A binder at this site on bacterial ATP phosphoribosyltransferase has to cover a surface where charged side chains lie among aromatic and aliphatic ones. Burying the nonpolar groups is favorable, but every charge stripped of its water needs something in return. The design is a 71-residue minibinder. All structures here come from modelling, and every effect on binding is predicted from them, not measured.

Target: MKKNLSIALPTGRLLKKIVELLKEKGILEEDYEKLSKSRKLIFERNGFRLILAKPFDIPIYVSRRAADLGIAGNDVIWERKEDVYEIADLGIGKCELVLAAPADKGLSFEKELLWGKKLGTKYPKIAEDFLNYQGIQMDIVKLYGSVEIAPLVNLVDVILDLKETGRTLKENNLVIIKTIAQVSARLIVNPVCYKNRTNEILEIASLLEGSETN

Starting binder: MAHYGILVRKSEDGKQLIADILLNYIAVERIRRNPDGTLEEPERLRDGMDDEILQEYYLIAKDILQKRLNR

Each trial mutates the parent, the best design so far. Mutations are always in the binder.

Trial 1 makes K10→D, and predicted affinity decreases. In the parent, K10 on the first strand lies against target E209 and hydrogen-bonds to it through its own backbone. The variant has no reliable docking pose, plausibly because aspartate puts a negative charge beside that glutamate.

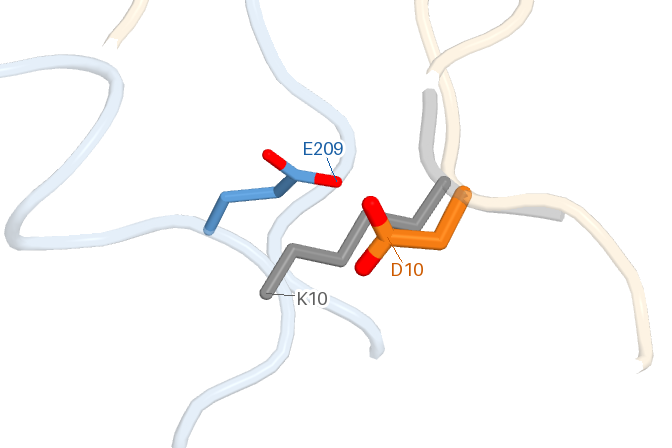
K10→D near target E209, with the variant overlaid on the parent's pose, the old side chain in gray, the new in orange and the target in blue. Here and below, any dashes link polar atoms that lie close in one sampled model; the discussion ignores those that don't recur across predictions.

Trial 2, L7→I, underperforms in silico. L7, on the same strand, rests against target R186, whereas the isoleucine variant cannot be placed with confidence. The two residues are isomers, so shape is the likely issue: isoleucine branches closer to the backbone.

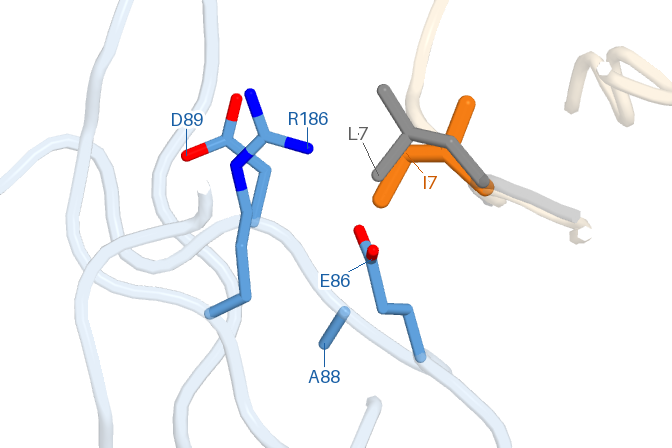
L7→I with target E86, A88, D89 and R186.

With I26→L in trial 3, predicted affinity is essentially unchanged. Either side chain packs from the third strand against target Y133, suggesting that this contact is indifferent to where the branch falls. The parent keeps I26.

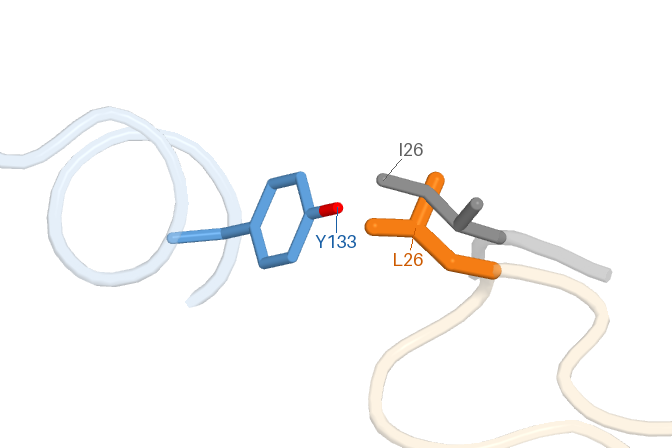
I26→L beside target Y133.

Trial 4 introduces R71→E and underperforms in silico. The C-terminal arginine forms a salt bridge with target E203 and touches S206. Glutamate would turn that attraction into repulsion, which may be why no dependable pose emerges.

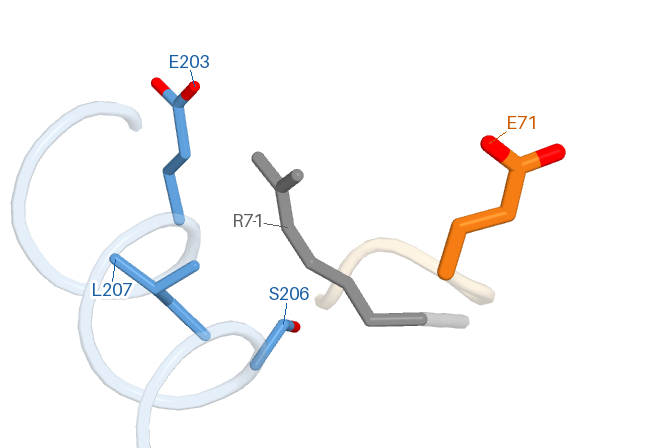
R71→E with target E203, S206 and L207.

Trial 5 combines L17→K and I26→V, and predicted affinity falls. In the parent, L17 on the second strand only grazes target E209, while I26 meets Y133. Valine might be too short there, or lysine might disturb the binder's sheet, but the variant's pose is uncertain and the effects cannot be separated.

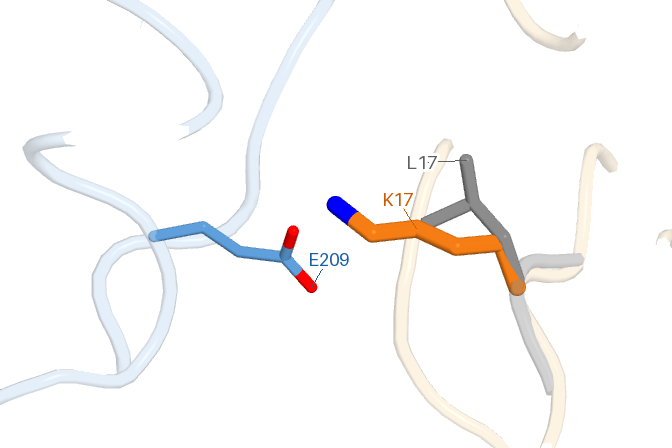
L17→K near target E209, overlaid on the parent's pose.

In trial 6, D63→N lowers predicted affinity. D63, on the binder's helix, hydrogen-bonds to target Y194. Asparagine is nearly the same size, yet the model finds no convincing complex. The tyrosine hydroxyl may need the stronger acceptor that a carboxylate provides.

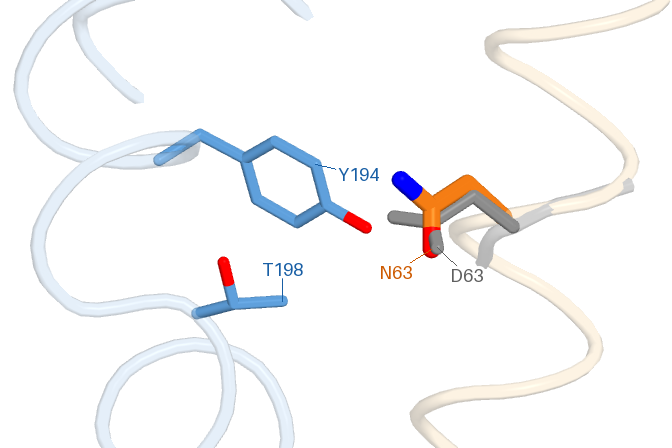
D63→N with target Y194 and T198, overlaid on the parent's pose.

Trial 7, N24→D, outperforms the parent in silico by a wide margin. The loop asparagine only brushes target D129, but aspartate forms a salt bridge with target K81 and packs against D129 despite their like charges. Binder H3 gains a hydrogen bond to the K81 backbone, and binder Y25 moves its hydrogen bond from the backbone of target W78 to that of I77, against which it now also packs. The new ion pair and these adjustments appear to outweigh the repulsion. This variant becomes the parent.

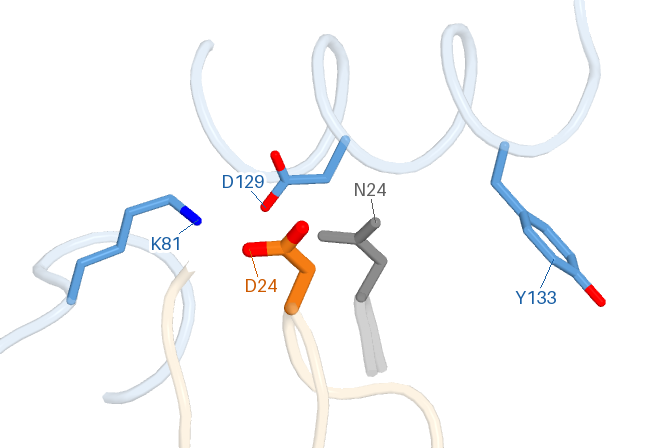
N24→D among target K81, D129 and Y133.

Trial 8 pairs R46→I with D63→W, and predicted affinity drops sharply. In the parent, loop residue R46 lies on target Y133 and D63 bonds to Y194; the variant has no trustworthy pose. Losing the carboxylate fits trial 6, though the bulky tryptophan or the change at 46 could also contribute.

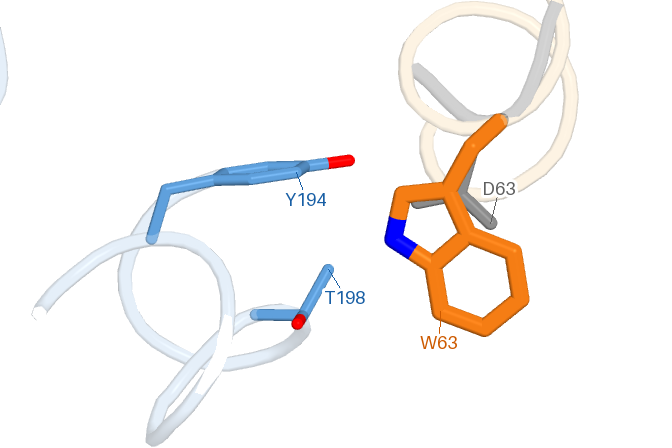
D63→W with target Y194 and T198, overlaid on the parent's pose.

Trial 9 makes I6→F, which underperforms badly in silico. I6 shares a backbone-to-backbone hydrogen bond with target E86, the kind that joins neighboring strands. Phenylalanine packs on target Y85 but lacks that bond. Binder V8 loses its backbone bond to A88 and its packing on I87, and H3 loses its bond to K81. The ring seems to pry the strands apart, and new packing of binder I64, K67 and R68 on target L202 does not compensate.

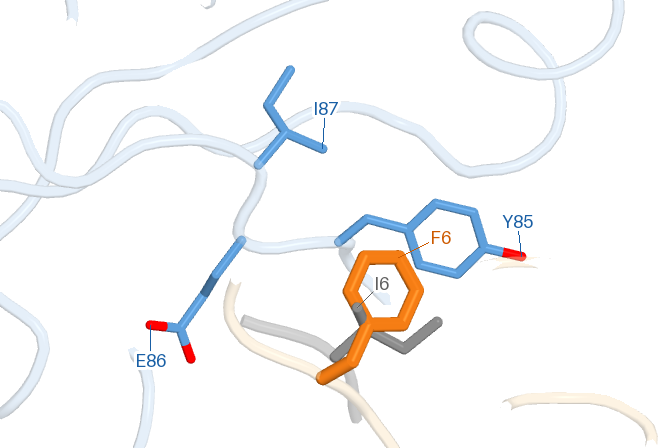
I6→F with target Y85, E86 and I87.

In trial 10, L22→R and Y25→G together increase predicted affinity. L22, on the second strand, makes only glancing contact with target E86, and arginine brings its charge close to the similarly charged R186. Glycine gives up the tyrosine's hydrogen bond to target I77 and its packing on I77, W78 and K81, leaving faint contact with W78 and D129. Binder I26 now reaches W78, while R68 stops packing on S206. These contacts do not readily explain the gain. Glycine may let the loop settle differently, but neither mutation can be credited alone. Both are carried forward.

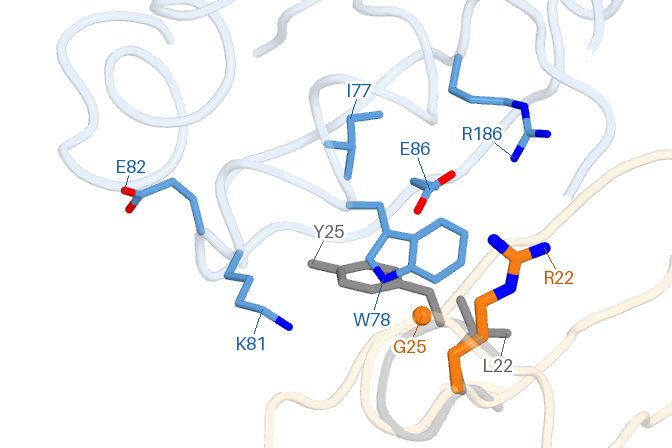
Y25→G and L22→R with target I77, W78, K81, E82, E86 and R186.

Trial 11 makes L7→F and outperforms the parent in silico. Leucine packs against target E86 and R186; phenylalanine keeps these partners and extends to D89. A broad, flat ring probably covers these side chains better, and aromatic faces generally suit arginine. F7 joins the parent.

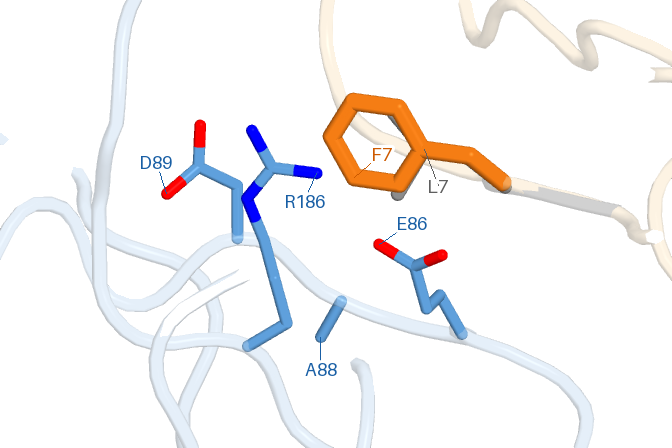
L7→F with target E86, A88, D89 and R186.

With F7→M in trial 12, predicted affinity decreases. Methionine still meets target E86 and R186 but misses D89. Binder V8 loses its backbone bond to A88, and R22 loses the salt bridge it makes with E86 in the parent, although it also escapes R186. Taken with the leucine and isoleucine results, this suggests that position 7 needs a particular shape as well as hydrophobicity.

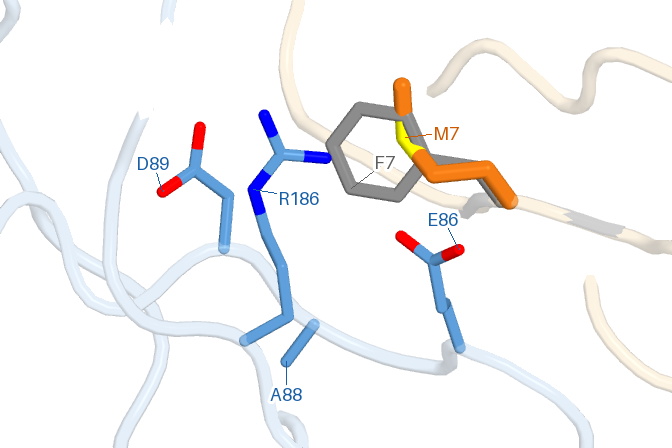
F7→M with target E86, A88, D89 and R186.

Trial 13, G25→E, brings a large decrease in predicted affinity. Where glycine hardly meets the target, glutamate hydrogen-bonds to N74, packs on W78 and forms a salt bridge with R186, while approaching the acidic E86. The whole binder shifts. Its M1 gains a backbone bond to target K81, but H3 trades its packing on K81 and its bonds to the K81 and E82 backbone for packing on I77 and W78. Attractive local contacts apparently come at the price of a better overall placement.

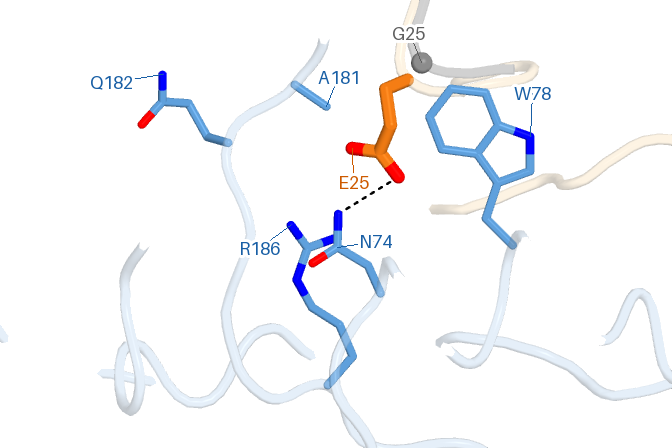
G25→E with target N74, W78, A181, Q182 and R186, the old binder overlaid on the new pose.

Trial 14 combines H3→D and D63→L, and it underperforms heavily in silico. The parent's H3 holds the target's K81–E82 loop, and D63 bonds to Y194. Aspartate cannot donate hydrogen bonds as histidine does, and leucine's side chain cannot accept one. No credible pose results, and either mutation could be responsible.

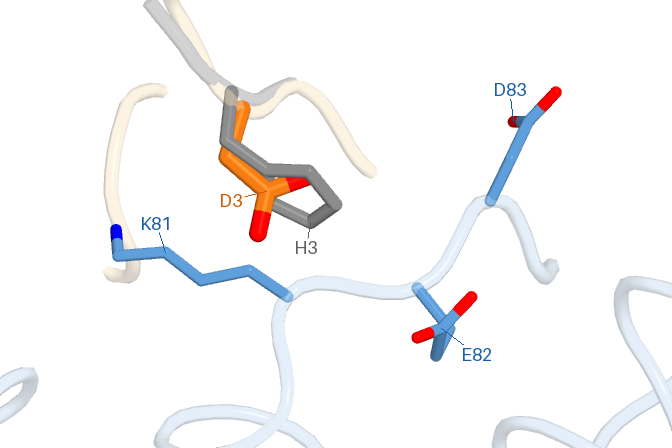
H3→D with target K81, E82 and D83, overlaid on the parent's pose.

Trial 15 makes R46→E, and predicted affinity holds about steady. Both residues pack on target Y133, and glutamate adds a hydrogen bond to it. The sign of the charge seems to matter little here, and the extra bond brings no evident benefit. R46 stays.

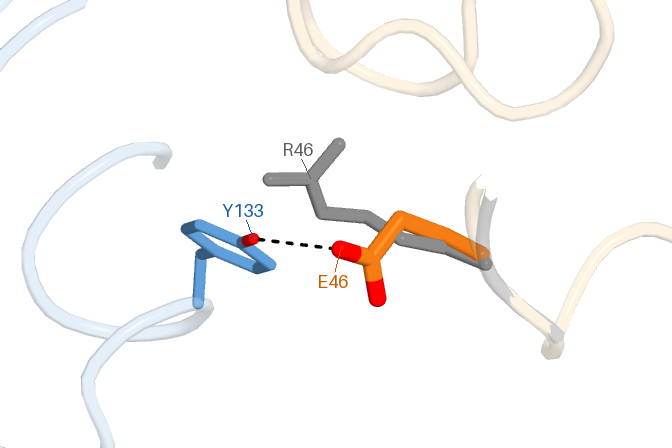
R46→E beside target Y133.

The best design overall comes from trial 11 and carries L7→F, L22→R, N24→D and Y25→G. It far outperforms the starting binder in silico, and its interface is modelled with confidence.

Final binder: MAHYGIFVRKSEDGKQLIADIRLDGIAVERIRRNPDGTLEEPERLRDGMDDEILQEYYLIAKDILQKRLNR

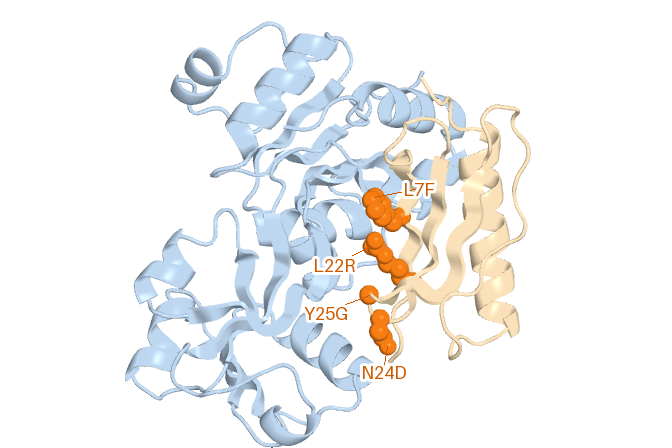
The final complex, with the target in pale blue, the binder in pale orange and side chains that differ from the start as orange spheres.

The predictions favor a binder whose first strand pairs with the target's, binder I6 and V8 bonding to the backbone at E86 and A88. Along that strand they prefer isoleucine to a bulky ring at 6, and phenylalanine at 7, over target E86, D89 and R186. Target K81 is well served by aspartate at binder 24, with H3 holding the adjacent backbone. Arginine at 22 and glycine at 25 are favored as a pair, and position 26 accepts isoleucine or leucine against target Y133.

On the binder's helix, the models favor a carboxylate at 63 for target Y194, with I60 and I64 packing on Y85 and Y194. Binder R68 ties the following loop to target I87 and E209, although it is never varied. The changes to avoid are acids at binder 10 and 71, near target E209 and E203, glutamate at 25, and any substitution that gains side-chain contacts by disrupting the strand pairing.